Student: A lone tyrosine sits among phenylalanines and leucines in this helical site on Streptococcus cingulin, possibly one domain of the protein.

The target is: MKQDINEKERDRLFHQIVQLEHEEDELRNLKKRREQSLENFIEQFRNISINAEQRLSVNLQNQRFIQETRELELKVEQYVNNQIDGFDYEAKKLLKDIDMKKEKLIHERNSLPWE

The starting minibinder is: MAEEIRVVAEQIRNLQGVIAQVEAADAEGPTDDLLDALAAGRAQLRLLQPKERQLKRQLRREERARS

The two are predicted to dock like this:
Amino acid sequence: MKQDINEKERDRLFHQIVQLEHEEDELRNLKKRREQSLENFIEQFRNISINAEQRLSVNLQNQRFIQETRELELKVEQYVNNQIDGFDYEAKKLLKDIDMKKEKLIHERNSLPWE
Amino acid sequence: MAEEIRVVAEQIRNLQGVIAQVEAADAEGPTDDLLDALAAGRAQLRLLQPKERQLKRQLRREERARS
């Protein structure tokens, strides 16, 4: 019965590949949590604007306040969307780097001789 | 009028709660997006709090005019 003389190196490379997959999952989870937090924050601005329009518009003296609230909401939405896009871009770069590292390790592992 | 005051006061309390949650951000500390979120929240308070004071003054004037 023949033993794999590169078993330790094959196992080491496998564990490195698994660790990179874990790092991918952690990055995706971080991106999701960050996006959810920013969306929750924006929803508060939307609720303030909606409530001002629905509940304060009967009194015409409130129209400037309602307009200022809407203008702030729109600025905050634009800023938050730009932040989400920026983080999405950086996450894609990191995921591409991890994928390249995984491919190199897979090739190295597959290239090891069985004897 | 009293309803308008209640609406704005509720908005102030809710926004202050959200700001407190952002200020208590996790062990990563403040990032640029958290600092900008705080600035936006404080900008909204600068609209809400004067509006509440205006509405309270207007209510007091209306109460005096009815007596």
């Amino acid at each position: 019965m023949k033993q794999d003389i590169n078993e330790k190196e094959r196992d080491r490379l496998f564990h490195q590949i698994v660790q990179l997959e874990h790092e991918e999952d952690e990055l995706r989870n971080l991106k999701k949590r960050r996006e959810q937090s920013l969306e929750n924050f924006i929803e508060q601005f939307r609720n303030i604007s909606i409530n001002a329009e629905q509940r304060l518009s009967v009194n015409l003296q409130n129209q400037r306040f309602i307009q200022e609230t809407r203008e702030l909401e729109l600025k905050v939405e634009q800023y938050v969307n730009n932040q989400i896009d920026g983080f999405d871009y950086e996450a894609k770069k990191l995921l591409k780097d991890i994928d390249m590292k995984k491919e190199k390790l897979i090739h190295e592992r597959n290239s090891l001789p069985w004897e | 009028m009293a309803e308008e005051i209640r609406v704005v006061a509720e908005q102030i309390r809710n926004l202050q709660g959200v700001i407190a949650q952002v200020e208590a951000a996790d062990a990563e500390g403040p990032t640029d997006d958290l600092l900008d979120a705080l600035a936006a929240g404080r900008a909204q308070l600068r609209l809400l709090q004067p509006k509440e004071r205006q509405l309270k003054r207007q209510l007091r004037r209306e109460e005096r005019a009815r007596s």

Tutor: Every structure and binding effect here is computed, and none has been checked by experiment.

Student: The first candidate puts tyrosine in place of Asp36 and methionine in place of Ala37, on the binder's second helix. What happens?

Tutor: The start has no reliable pose, so its contacts are unknown. The pair is predicted to boost binding greatly, and this candidate becomes the reference that we build on. Tyr36 lies against the target's Val76 and Tyr79, and Met37 against its Phe41. Covering hydrophobic surface probably helps, though the two edits share the credit.

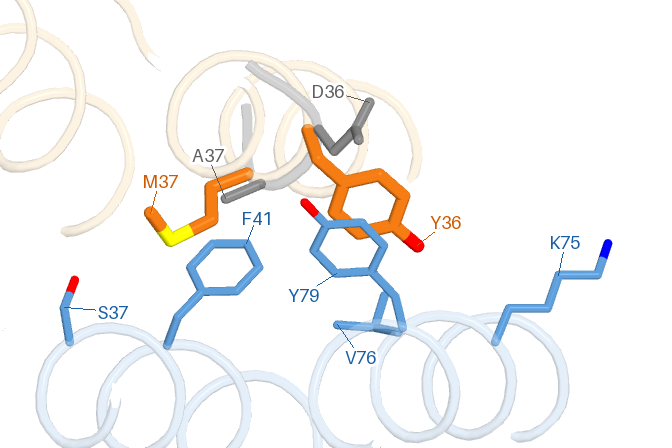
Tyrosine in place of Asp36 and methionine in place of Ala37, old side chains gray and new orange, with target Phe41, Val76 and Tyr79 in blue. Dashes in these pictures mark polar contacts in a single prediction; some don't hold up in repeat predictions, and the text doesn't count them.

Student: Further along that helix, what about arginine in place of Pro50, which has no lasting target contact?

Tutor: The predicted effect is positive, making this the reference. Arg50 only grazes target Glu68. Opposite charges may help, as may removing a proline that strains the helix.

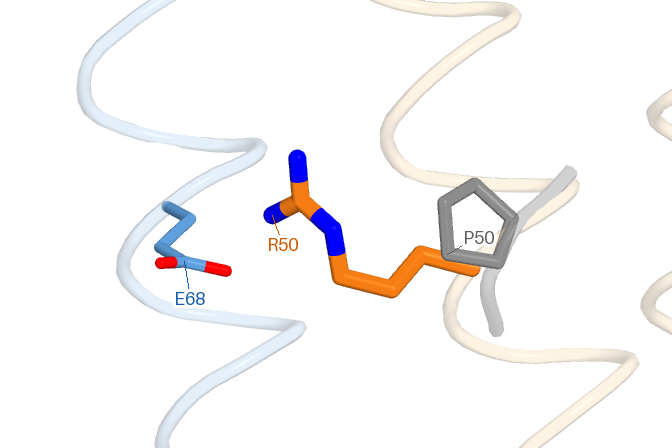
Arginine in place of Pro50, with target Glu68.

Student: And asparagine in place of Tyr36, which rests on target Val76 and Tyr79?

Tutor: That is predicted to weaken binding, so tyrosine stays. Asn36 hydrogen-bonds to Tyr79 but loses Val76, suggesting that the ring's broad coverage is worth more than an added polar bond.

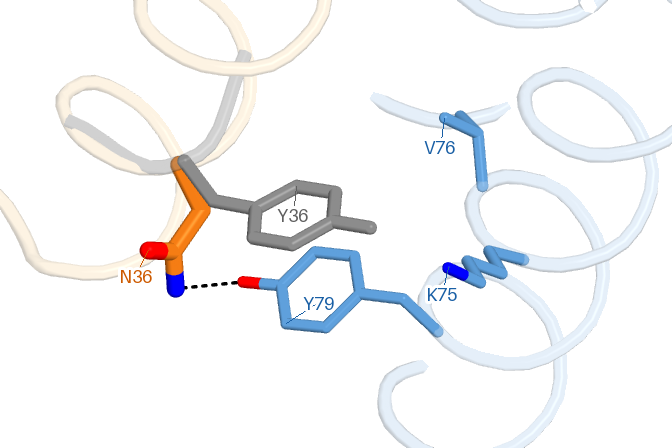
Asparagine in place of Tyr36, with target Val76 and Tyr79.

Student: Binder Ala43 touches target Leu72, while Lys51 meets target Phe65 and hydrogen-bonds to Asn62. What of phenylalanine in place of Ala43 with asparagine in place of Lys51?

Tutor: Predicted binding is about the same, and the reference stands. Both new residues keep the old partners, so the larger ring apparently finds little extra to cover.

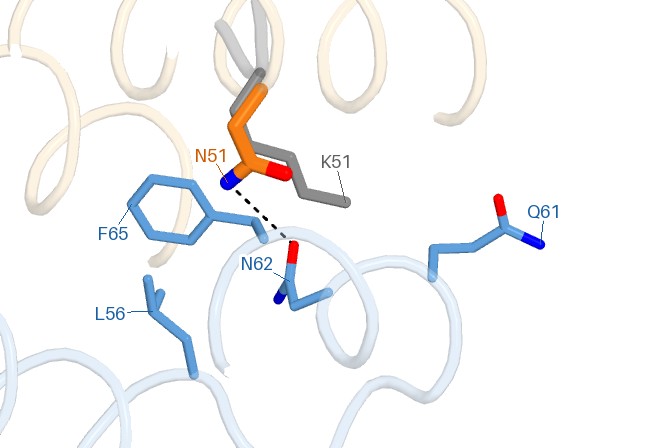
Asparagine in place of Lys51, with target Asn62 and Phe65.

Student: On the binder's first helix, Asn14 touches target Ile48, and Val18 touches target Phe41 and Gln44. How about lysine in place of Asn14 and isoleucine in place of Val18?

Tutor: The candidate is level by the score and is set aside. Ile18 adds contact with Ile48, while Lys14 only brushes target Ile48 and Asn51. Two hydrogen bonds disappear elsewhere, so gains and losses may cancel.

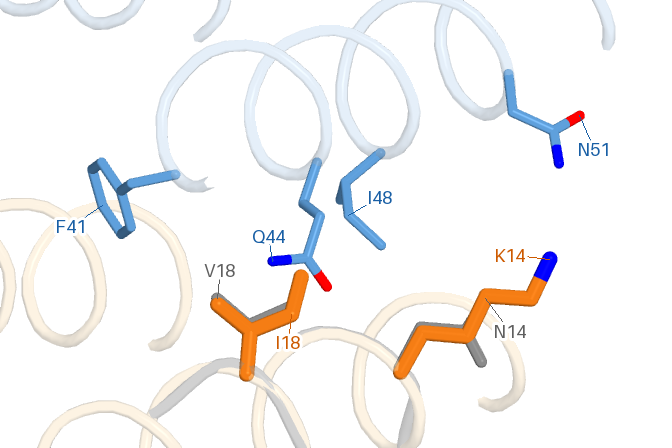
Lysine in place of Asn14 and isoleucine in place of Val18, with target Phe41, Gln44, Ile48 and Asn51.

Student: What does tyrosine in place of Lys51 do, beside target Asn62 and Phe65?

Tutor: It is predicted to diminish binding, so lysine remains. Tyr51 keeps both partners, but the binder's first helix loses contacts with target Arg55, Leu56 and Asn59. Perhaps accommodating the ring shifts that helix.

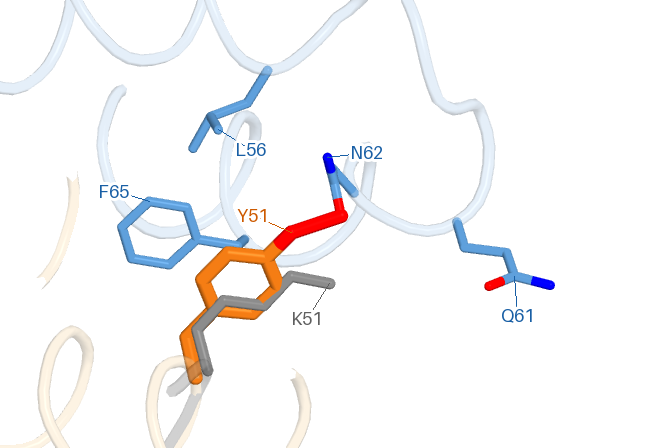
Tyrosine in place of Lys51, with target Leu56, Asn62 and Phe65.

Student: Early in the first helix, Glu4 touches target Leu56 and hydrogen-bonds to Asn59 and Asn62. Suppose we have leucine in place of Glu4?

Tutor: The predicted effect is neutral, and the edit is left out. Leu4 sits against target Arg55 and Leu56, plausibly trading hydrogen bonds for nonpolar contact of similar value.

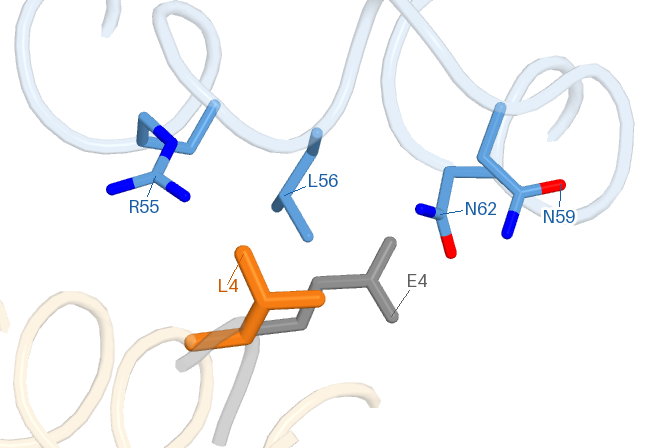
Leucine in place of Glu4, with target Arg55, Leu56, Asn59 and Asn62.

Student: And leucine in place of Gln11, which hydrogen-bonds to target Asn51 from the same helix?

Tutor: Predicted binding hardly moves, so the reference holds. Leu11 contacts target Ala52 instead, which suggests that the bond to Asn51 is dispensable.

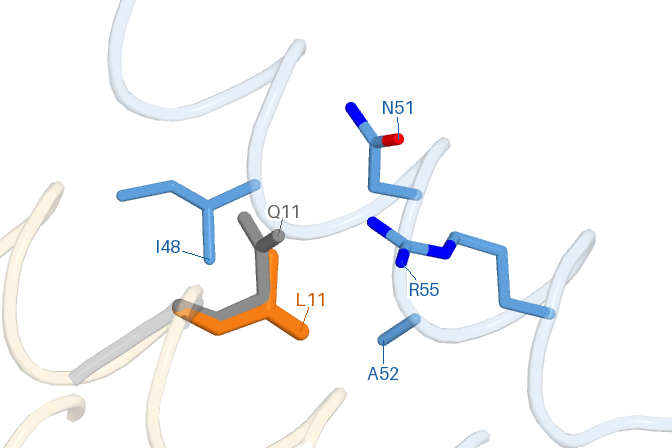
Leucine in place of Gln11, with target Asn51 and Ala52.

Student: On the second helix, Asp33 forms a salt bridge with target Arg34, touches Leu38, and hydrogen-bonds to Tyr79 and Gln83. What about tryptophan in place of Asp33?

Tutor: It is comparable by the score and is not carried forward. Trp33 lies against Arg34, Leu38 and Tyr79, where its broad surface may compensate for the lost polar bonds.

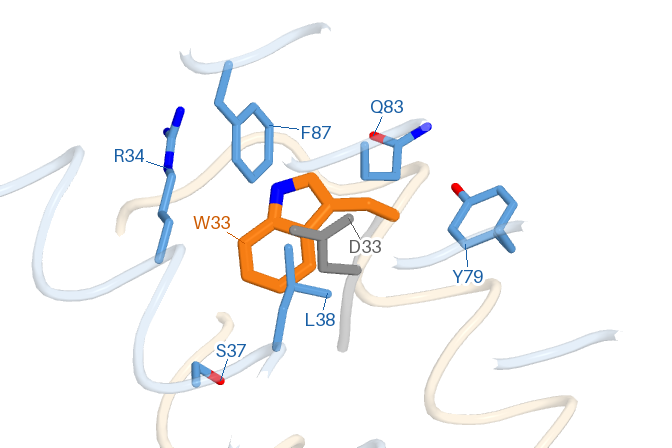
Tryptophan in place of Asp33, with target Arg34, Leu38, Tyr79 and Gln83.

Student: How does isoleucine in place of Asp26 fare? That first-helix aspartate has no consistent target partner.

Tutor: This candidate is predicted to bind more tightly and becomes the reference. Ile26 has no consistent partner either, and the contacts do not explain the gain. An effect on the binder's own fold is possible.

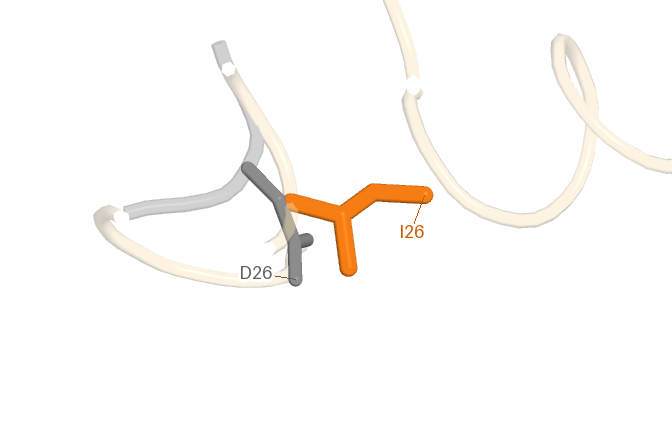
Isoleucine in place of Asp26, with no target residue near enough to draw.

Student: What about aspartate in place of Lys51, the residue contacting target Asn62 and Phe65?

Tutor: The predicted effect is strongly negative, and lysine is kept. No dependable pose emerges, so there are no new contacts to read. A short, negative side chain may cover Phe65 poorly and be repelled by target Glu68. Since the similarly sized asparagine is tolerated in a paired edit, charge is the likelier problem.

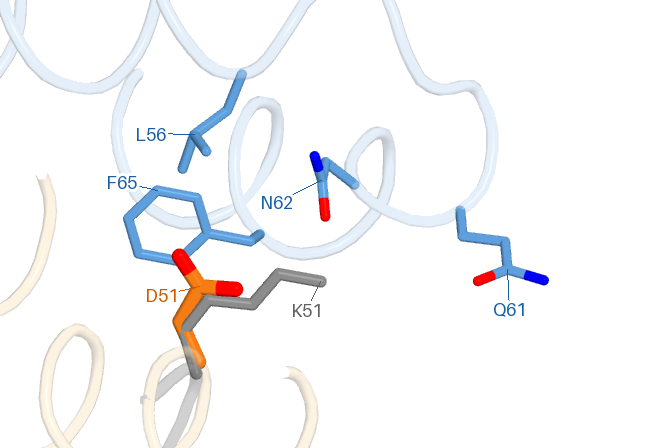
Aspartate in place of Lys51, overlaid on the reference pose, with target Asn62 and Phe65.

Student: Binder Leu15 touches target Ile48. On the second helix, binder Gln44 touches target Phe45, Ile48 and Leu72 and hydrogen-bonds to Ser49. What of tryptophan in place of Leu15 with tyrosine in place of Gln44?

Tutor: Binding is predicted to stay much the same, and neither is adopted. Trp15 adds target Phe41 and Phe45, while Tyr44 adds Thr69 but loses the Ser49 bond. There seems to be room for rings, without a net reward.

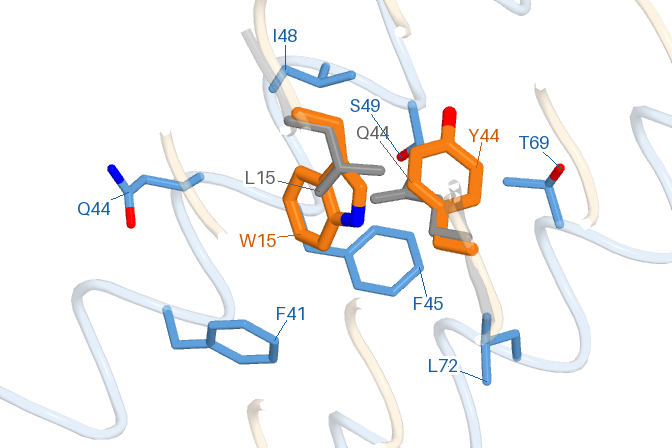
Tryptophan in place of Leu15 and tyrosine in place of Gln44, with target Phe41, Phe45, Ile48 and Thr69.

Student: And lysine in place of Leu15, against target Ile48?

Tutor: That candidate is predicted to bind more weakly and is dropped. Lys15 merely skims target Gln44, Phe45 and Ile48, and binder Val18 and Val22 lose target Phe41. A charge probably suits this hydrophobic patch poorly.

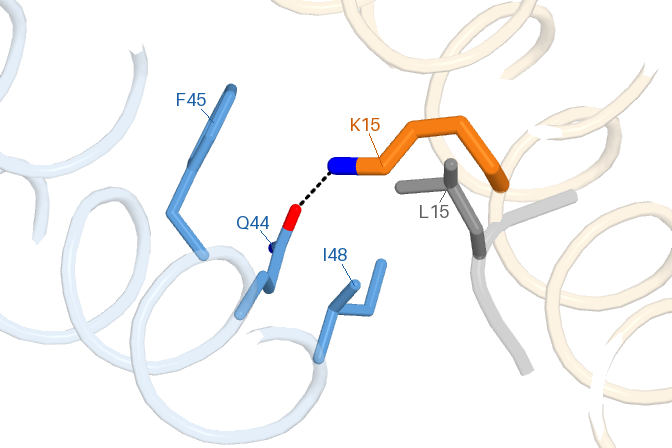
Lysine in place of Leu15, with target Gln44, Phe45 and Ile48.

Student: Take methionine in place of Leu15 and valine in place of Leu47. The leucines touch target Ile48 and Glu68, respectively. What follows?

Tutor: Little change is predicted, so both leucines stay. Met15 switches to target Phe45, and Val47 reaches target Phe65 as well as Glu68. Both remain nonpolar, which may explain the tolerance.

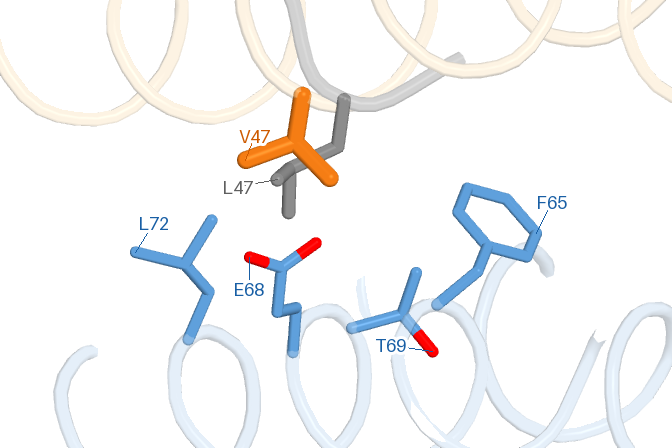
Valine in place of Leu47, with target Phe65 and Glu68.

Student: What about valine in place of Leu15, at target Ile48, with glutamate in place of Tyr36, at target Val76 and Tyr79?

Tutor: The pair is inferior by the score, leaving the reference unchanged. Val15 scarcely reaches Ile48, and Glu36 keeps only Tyr79. Both seem to give up hydrophobic coverage, so neither can be blamed alone.

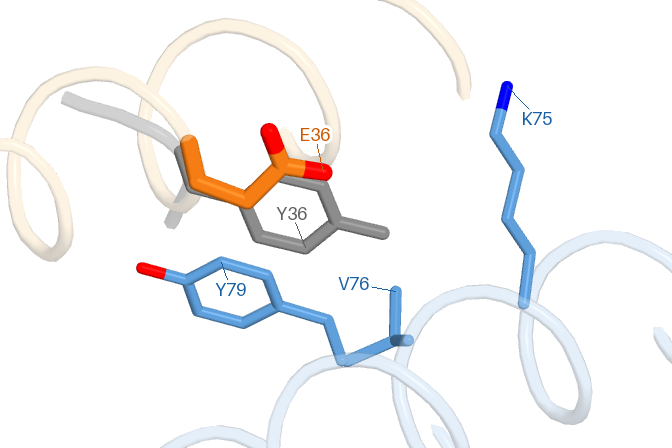
Glutamate in place of Tyr36, with target Val76 and Tyr79.

Student: And methionine in place of Gln44 with valine in place of Leu48? The glutamine meets target Phe45, Ile48, Ser49 and Leu72, and the leucine meets target Phe65.

Tutor: Predicted binding is essentially unchanged, and neither edit is kept. Met44 retains the hydrophobic partners and adds target Thr69 without bonding to Ser49, while Val48 still touches Phe65. Preserved packing may be enough here.

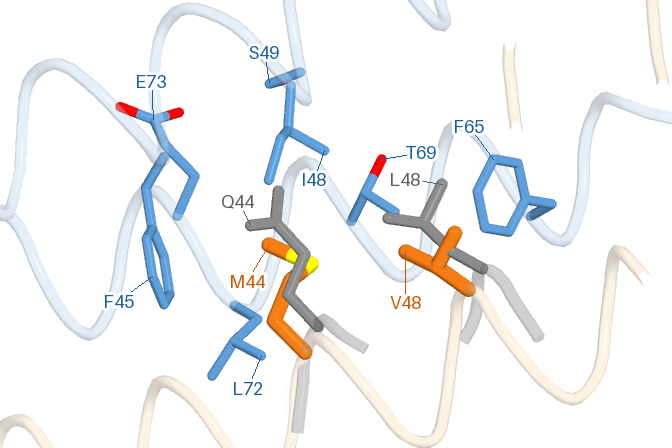
Methionine in place of Gln44 and valine in place of Leu48, with target Phe45, Ile48, Phe65 and Leu72.

Student: Which candidate is best overall?

Tutor: The one carrying Ile26, Tyr36, Met37 and Arg50. It has a confidently modelled interface and is predicted to bind far more tightly than the start.

Its sequence is: MAEEIRVVAEQIRNLQGVIAQVEAAIAEGPTDDLLYMLAAGRAQLRLLQRKERQLKRQLRREERARS

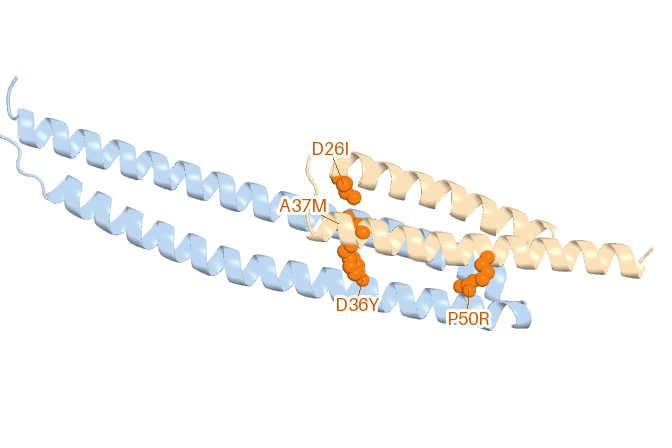
The whole final complex, with the target pale blue, the binder pale orange and side chains differing from the start as orange spheres.

Student: So what does this target want from a binder?

Tutor: The predictions favor two helices covering its hydrophobic face. That means tyrosine at binder position 36 against target Val76 and Tyr79, nonpolar residues at 18, 22 and 37 around target Phe41, and a leucine-sized or larger hydrophobic residue at 15 near target Ile48. Binder position 44 spans target Phe45, Ile48 and Leu72 and appears to accept several long side chains.

Further along, they favor arginine over proline at binder position 50, which forms a salt bridge with target Glu68 in the final model, and lysine at 51 beside target Asn62 and Phe65. Away from the interface, isoleucine is preferred to aspartate at binder position 26. In the binder, they argue against lysine at 15, a small polar residue at 36, and tyrosine or especially aspartate at 51.